Client: The target is a bacterial Fe2OG dioxygenase domain-containing protein: MATDPNEPLEGMTYFRDFVNESDEITLLNTIDRQPWCADMRRRVQHYGYRYEYKSRATRPDAYLGPLPTWLEEWTRLLLQGKHFPVAPDQAIVNEYSPGQGIAPHVDCVSCFSDTVASLSLGSSCVMSFKNIVTSQERPWFIERRSLLVLTGKARFDWKHAIAPRRSDLVNGQRVLRGRRVSLTFRKMI

The starting minibinder is: MSDLLDAVASILADLIAEGAESIPYEEGMRRLADALGGDSPEMRAFLEETKDSEGRVNVQRMRRAALKVAKRQGYSADEFFELLDRAQQ

In silico complex, binder last:
């Protein structure tokens, strides 16, 4: 039943309490003032470069311009805190309503550098990791206001997914999902 | 930049070198008071923004809180991050 392992995957770093409640509110308000792209079941916002979820790739003509100031400042914070070795230049905002998820995947190997960082806002969820070779599955409970950083094996050897459910079983208790918003930061190759 | 921002930049550089992700609240108070030459309401208000769910000073929240202070004082984000870079040298 425990969905959070005691040990993170090799290459996974998890920062609980990365942002405070005030910053979470400010980020969500800022995000909600931006246009949403609704070309798939869940809503997304693309920054820096458009990412094609259906093909899980970017195209050479995908450039959207520099990140807006509010996002660029967060990339500088990630760089200064050594959560990214260079400032990321691409971001995507994903909105997950209860019952929505994302299919198992590895973020595009030919599109993005070795580091992927995801800031979670609004609601918790369980993310599952499935090893590409052994099929071993590992759940990880993603708390609101946390930063998840994937490098090395966690970035390349495991598919990650969010099941399309309305609740998760965490330490023997059913936790209802609310509206979750993630900011996923990457560096284009 | 202000005395507070200079002190915070120095403390952040030390904490990064120590590999610390958080420190006890009392230790954050002590380090900041030592750097500033005393306690103040401004110092205490700043540290309140840095507390995590366990009541500890969180280093990532400290960095974010310092950026917000710099912007309220009229400094650009570039000026703030340059301060942090210099403190880490």
């Amino acid at each position: 039943m425990a969905t959070d392992p005691n040990e993170p995957l090799e290459g996974m770093t998890y920062f609980r309490d990365f942002v405070n409640e005030s910053d979470e509110i400010t980020l969500l308000n800022t995000i909600d003032r931006q246009p949403w792209c609704a070309d798939m079941r869940r809503r997304v916002q693309h920054y820096g470069y458009r990412y094609e979820y259906k093909s899980r790739a970017t195209r050479p003509d995908a450039y959207l311009g520099p990140l807006p100031t509010w996002l660029e400042e967060w990339t500088r914070l990630l760089l200064q805190g050594k959560h990214f070795p260079v400032a990321p230049d691409q971001a995507i905002v994903n909105e997950y309503s209860p019952g929505q998820g994302i299919a198992p995947h590895v973020d595009c190997v030919s599109c993005f550098s070795d580091t992927v960082a995801s800031l979670s806002l609004g609601s918790s969820c369980v993310m599952s990791f499935k090893n590409i070779v052994t099929s071993q599955e590992r759940p990880w409970f993603i708390e609101r206001r946390s930063l998840l950083v994937l490098t090395g094996k966690a970035r390349f050897d495991w598919k990650h997914a969010i099941a399309p459910r309305r609740s998760d079983l965490v330490n023997g208790q059913r936790v209802l999902r609310g509206r979750r918003v993630s900011l996923t930061f990457r560096k284009m190759i | 930049m202000s005395d507070l921002l200079d002190a915070v930049a120095s403390i952040l550089a030390d904490l990064i070198a120590e590999g610390a992700e958080s420190i006890p609240y009392e230790e954050g108070m002590r380090r900041l008071a030592d750097a500033l030459g005393g306690d103040s309401p401004e110092m205490r208000a700043f540290l309140e923004e840095t507390k995590d769910s366990e009541g500890r000073v969180n280093v990532q929240r400290m960095r974010r809180a310092a950026l917000k202070v710099a912007k309220r004082q009229g400094y650009s984000a570039d000026e703030f991050f340059e301060l942090l870079d210099r403190a880490q040298q």

Consultant: Every structure and outcome here is computed by a prediction model, with no binding measurements behind it.

Client: The first step is K71N, in binder helix 4, where the lysine lies against target E73 and forms a salt bridge with it. What happens?

Consultant: Predicted affinity is much lower. N71 hydrogen-bonds to E73, and binder R64 picks up a salt bridge to that glutamate, but apparently neither replaces the long, positively charged lysine. The starting design remains the current lead.

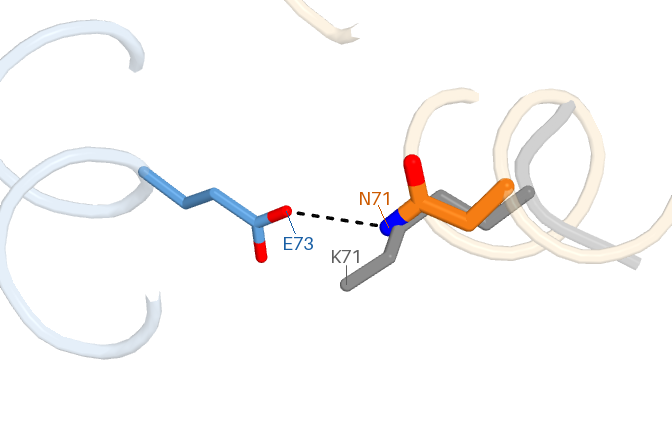
K71N near target E73, with the old side chain in gray, the new one in orange and target residues in blue. These views use one predicted model apiece and draw its polar contacts as dashes; only those that persist from model to model count as bonds in the text.

Client: What about K71H, replacing the same salt-bridging lysine?

Consultant: It also scores far below the current lead, so K71 stays. Histidine touches and hydrogen-bonds to target E73, but it is shorter and mostly neutral. Both results suggest that a hydrogen bond is a poor substitute for the charge pair here.

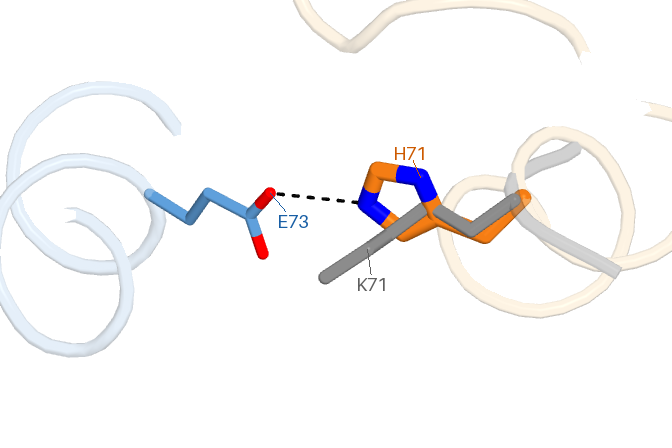
K71H beside target E73.

Client: Next come R61H and Q88M together. R61, in helix 4, contacts target D17 and N20, salt-bridges to D17 and hydrogen-bonds to the backbone of D17 and V19, while sitting near the target's positive R145. Q88, in helix 5, only grazes target Q80.

Consultant: The pair is expected to enhance affinity, and both mutations enter the current lead. H61 lies along target D17, V19 and N20, hydrogen-bonding to their backbone, while M88 remains marginal. Binder R63 gains hydrogen bonds to target L77 and Q80, and binder R64 a salt bridge to E73, though contacts with target F15 and H83 lapse. Histidine may suit this loop while avoiding repulsion from R145, but neither mutation is assessed alone.

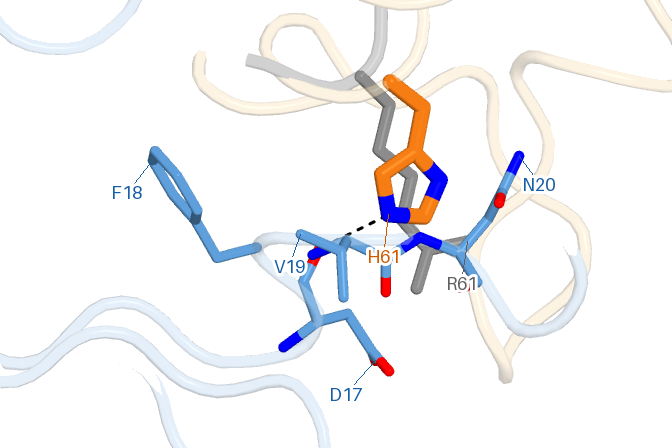
R61H at the target loop of D17, F18, V19 and N20.

Client: And F81A? This helix 5 phenylalanine rests on target R76, L77 and Q80.

Consultant: The mutation is predicted to be severely damaging and is dropped. The complex cannot be placed with confidence, so there are no new contacts to read. Alanine probably leaves bare a stretch of target helix that the ring covers.

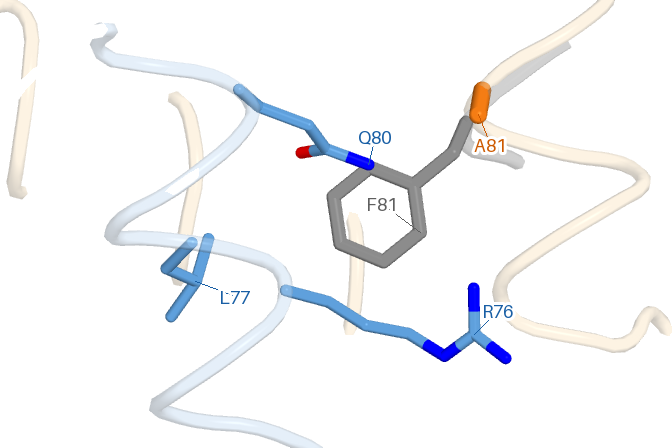
F81A facing target R76, L77 and Q80.

Client: How does Q60M fare? In the current lead, this helix 4 glutamine touches target F18.

Consultant: Predicted affinity is essentially unchanged, so Q60 stays. Methionine reaches target W74 and L77 as well as F18, while binder L67 shifts from L77 to E73. The added nonpolar contact may be offset by that shift.

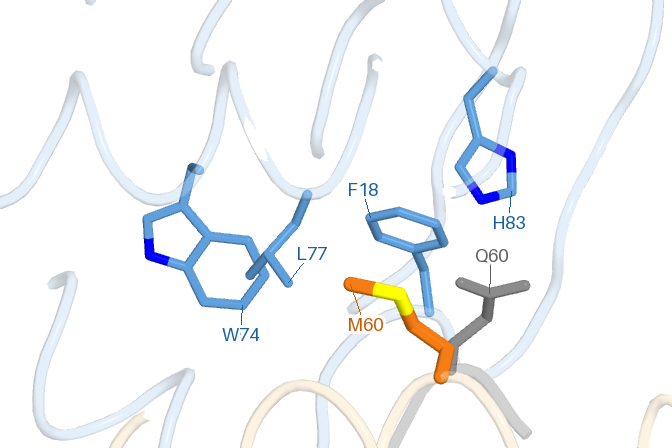
Q60M among target F18, W74, L77 and H83.

Client: Now D52N with H61A. D52, in a binder loop, touches target D17 despite their like charges, and H61 lies along the target backbone from D17 to N20.

Consultant: Together they score far below the current lead, and neither is kept. N52 still touches D17 without the repulsion, but A61 retains only contact with N20. Binder N58 gains a hydrogen bond to the D17 backbone, while helix 4 loses some contacts with target E73 and L77. Losing the histidine's hydrogen bonds is a plausible cause, although D52N could contribute.

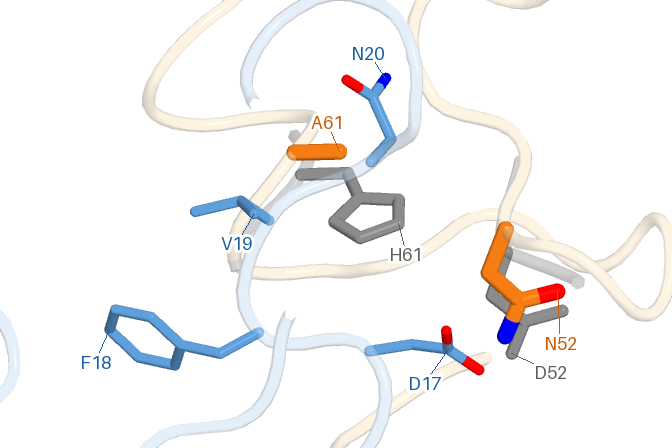
H61A and D52N near target D17, F18, V19 and N20.

Client: What does F81L do, in place of the ring that covers target R76, L77 and Q80?

Consultant: It is expected to reduce affinity, though less than alanine, and F81 stays. Leucine keeps R76 and Q80 but misses L77, and binder D85 gains a hydrogen bond to Q80. The trend from phenylalanine to leucine to alanine suggests that nonpolar bulk matters here.

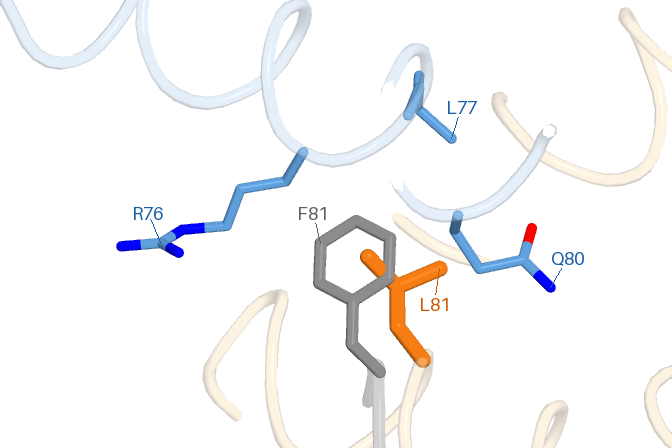
F81L facing target R76, L77 and Q80.

Client: The next step pairs E49Y with K71S. E49, in helix 3, hydrogen-bonds to target N20 through backbone and side chain, and K71 has its salt bridge to target E73.

Consultant: Predicted affinity is lower, so the pair is set aside. Y49 keeps the backbone bond, leans on N20 and hydrogen-bonds to target D23, whereas S71 has no lasting partner. Binder A77 meets target R76, but binder R64 and L84 lose close contact with D23 and Q80, respectively. The missing lysine fits the earlier losses at that position; the tyrosine's own effect is unresolved.

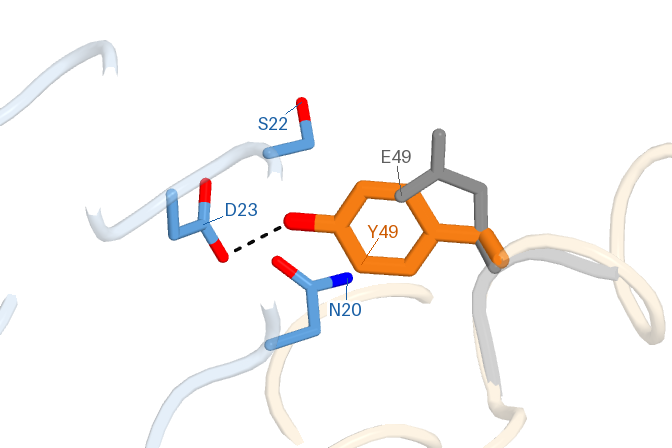
E49Y near target N20, S22 and D23.

Client: And K68Y? That helix 4 lysine forms a salt bridge with target D23.

Consultant: This one is predicted to be highly damaging, and K68 is retained. Tyrosine hydrogen-bonds to D23 but brings no charge. As with target E73, the acidic side chain seems to prefer a positive partner.

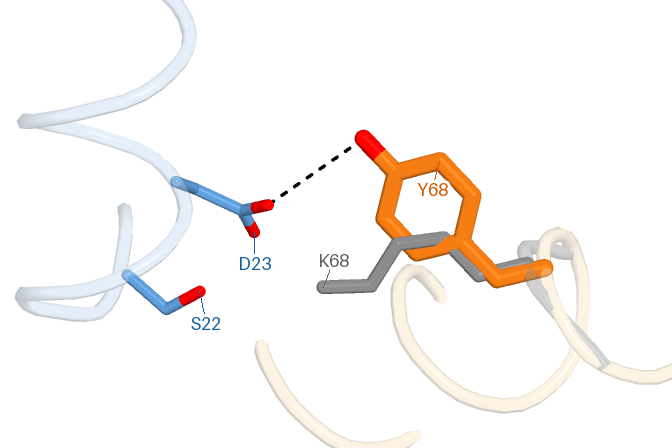
K68Y beside target S22 and D23.

Client: What about E49M with L67I? E49 has its hydrogen bonds to target N20, and L67, in helix 4, sits against target L77.

Consultant: The combination scores below the current lead and is not carried forward. M49 keeps only the backbone bond to N20, and I67 still touches L77. Binder D85 gains a hydrogen bond to target Q80, while binder D52 and L84 slip away from D17 and Q80, respectively. The lost side-chain bond could be responsible, as could isoleucine's branching, which suits helices less well.

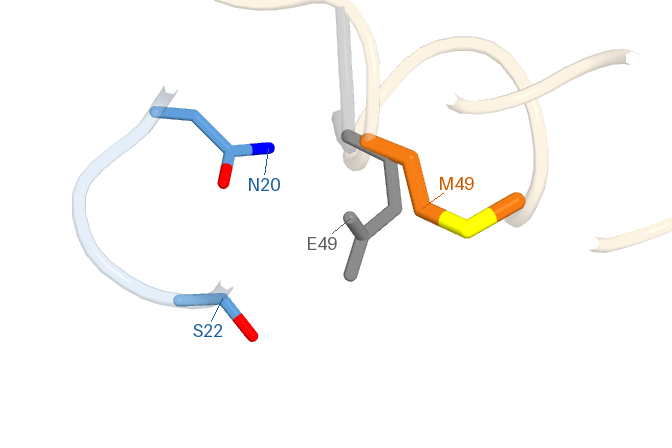
E49M near target N20 and S22.

Client: Now R63I and R64F, both in helix 4. R63 touches target L77 and hydrogen-bonds to its backbone and to Q80. R64 contacts target D23 and W74 and salt-bridges to D23 and E73.

Consultant: They are expected to reduce affinity sharply, and both are discarded. No reliable binding arrangement emerges. Replacing two flexible, charged residues with stiffer nonpolar ones may spoil both fit and charge pairing, but their shares cannot be separated.

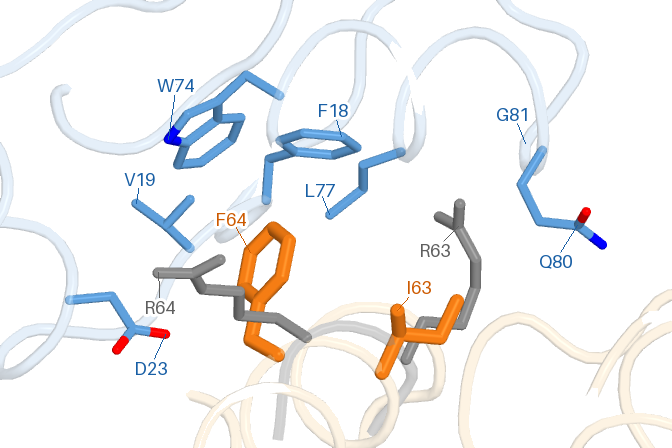
R63I and R64F near target F18, V19, D23, W74, L77, Q80 and G81.

Client: What if the mutation is R63M alone, replacing the arginine that hydrogen-bonds to target L77 and Q80?

Consultant: Predicted affinity is higher, and M63 joins the current lead. It nestles against L77 and Q80 without those hydrogen bonds. Binder I16 and E21 make contact with target K82 and F15, respectively, and binder L67 moves from L77 to E73. A flexible nonpolar chain probably suits the surface around L77 better than a charged one.

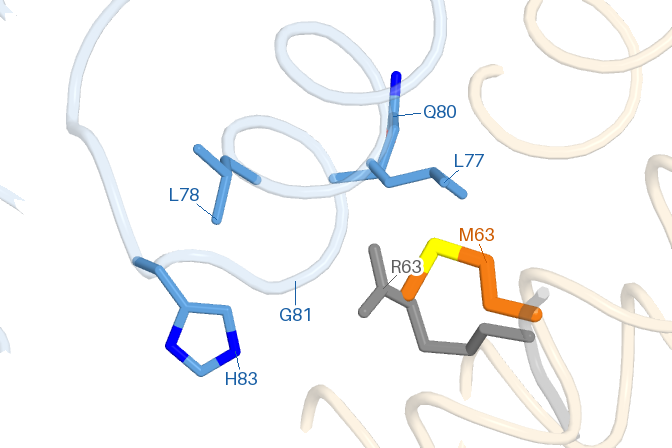
R63M near target L77, L78, Q80, G81 and H83.

Client: Next is E21Q, at a binder loop residue that touches target F15.

Consultant: It is predicted to be tolerated, with no real gain, so E21 stays. The similarly shaped glutamine touches F15 too, suggesting that this contact does not depend on charge.

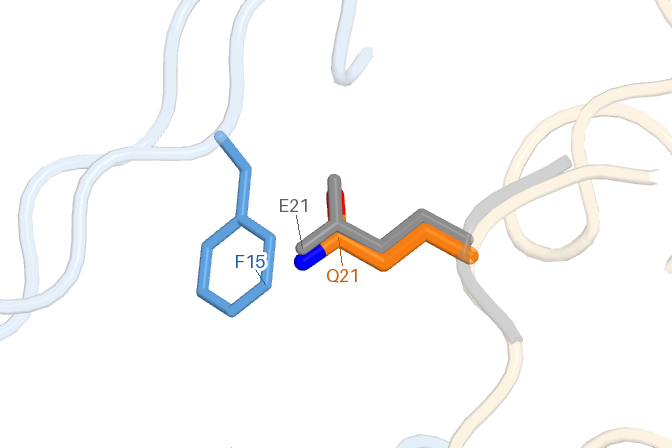
E21Q beside target F15.

Client: How about D52Y with L84T? D52 touches target D17, and L84, in helix 5, rests against target Q80.

Consultant: This pair is expected to reduce affinity and is left out. Y52 still touches D17, and T84 trades nonpolar contact for a hydrogen bond to Q80. Binder S53 loses its hydrogen bond to D17, although binder E49 is no longer close to the like-charged target D23. The bulky tyrosine may disturb its loop, or threonine may cover Q80 less well.

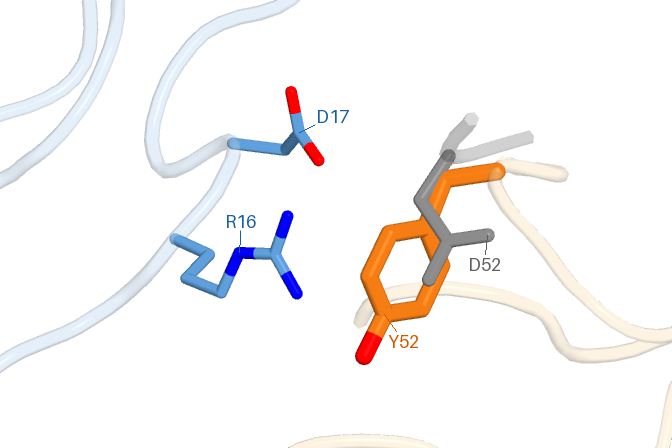
D52Y near target R16 and D17.

Client: And R64K? The arginine lies against target D23 and W74, with salt bridges to D23 and E73.

Consultant: It scores about level with the current lead, which keeps R64. Lysine holds the contacts with D23 and W74 but forms neither salt bridge. Those bridges therefore look dispensable, at least while a long, positive side chain remains.

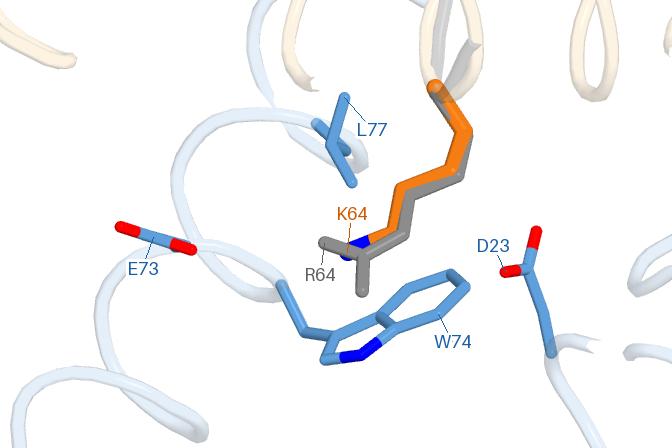
R64K among target D23, E73, W74 and L77.

Client: What does E54Q do? This binder loop residue has no persistent contact with the target.

Consultant: Predicted affinity hardly moves, and E54 stays. Glutamine finds no stable partner either, which probably explains why removing the charge matters so little.

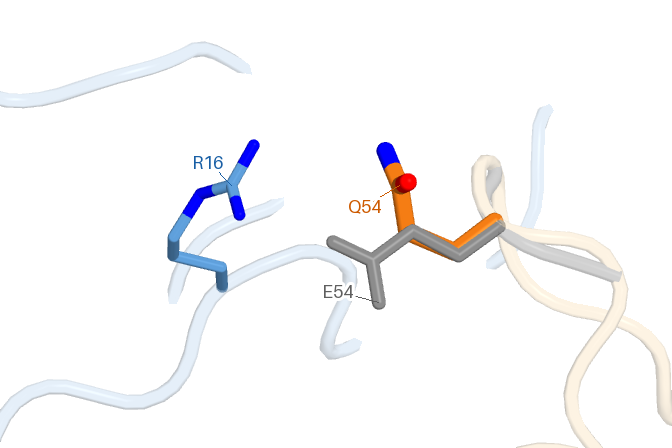
E54Q with target R16 nearby.

Client: Then H61Q. The histidine now hydrogen-bonds to the backbone of target D17 and N20 and touches V19 and N20.

Consultant: The mutation is predicted to be damaging, so H61 remains. Glutamine keeps the D17 bond and touches the same residues, but loses the bond to N20. Close like charges appear between binder D52 and target D17, and disappear between binder E49 and target D23. The rigid ring seems better at bridging this stretch of backbone.

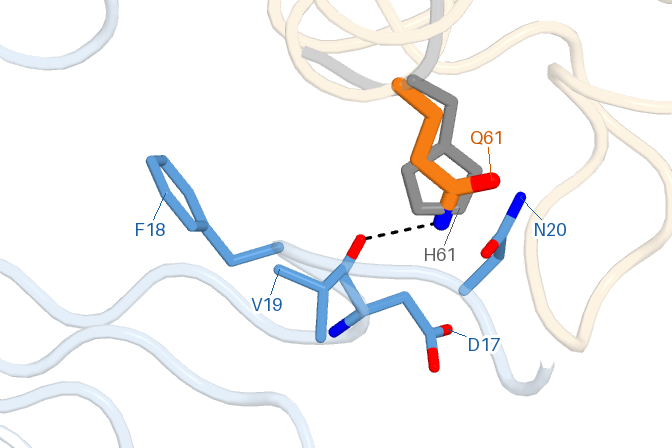
H61Q along target D17, F18, V19 and N20.

Client: What about Q60M in the current lead, which now carries M63? Here Q60 touches target F18 and H83 and hydrogen-bonds to H83.

Consultant: This time it is predicted to be advantageous, and it is kept. M60 gives up the hydrogen bond but contacts F18, L77 and H83, and binder R64 also reaches L77. Since the same mutation is neutral alongside R63, the two methionines, a helical turn apart, may work together to cover this largely nonpolar patch.

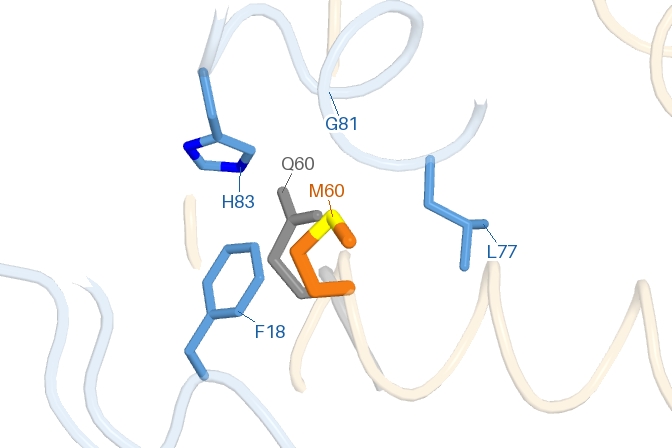
Q60M among target F18, L77, G81 and H83.

Client: Which design is best overall?

Consultant: The one carrying Q60M, R61H, R63M and Q88M. Its predicted affinity is much higher than that of the starting design, and its interface is modelled with confidence. Its sequence is: MSDLLDAVASILADLIAEGAESIPYEEGMRRLADALGGDSPEMRAFLEETKDSEGRVNVMHMMRAALKVAKRQGYSADEFFELLDRAMQ

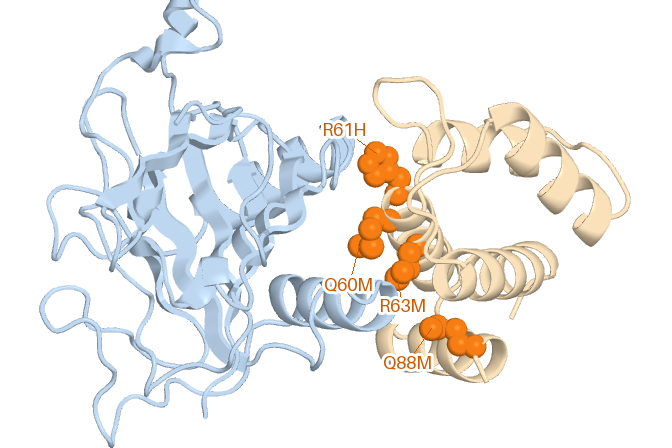
The final complex, with the target in pale blue, the binder in pale orange and side chains that differ from the start as orange spheres.

Client: So what does this target want from a binder?

Consultant: The predictions favor an interface carried by binder helices 4 and 5, with a nonpolar center and charged edges. In the center, they favor methionines at 60 and 63 over target F18, L77, Q80 and H83, and a large aromatic residue at 81 over R76, L77 and Q80. At the edges, they favor lysines at 68 and 71 for target D23 and E73, either arginine or lysine at 64, and histidine at 61 to hydrogen-bond to the backbone of D17 and N20. Binder positions 21 and 54 tolerate losing their charge.

The predictions argue against shrinking binder F81, exchanging the salt bridges of K68 or K71 for neutral hydrogen bonds, or replacing H61 with glutamine. Binder positions 49, 52, 67 and 84 change only in paired mutations that score lower, so their individual needs remain uncertain, and M88 has no demonstrated benefit of its own.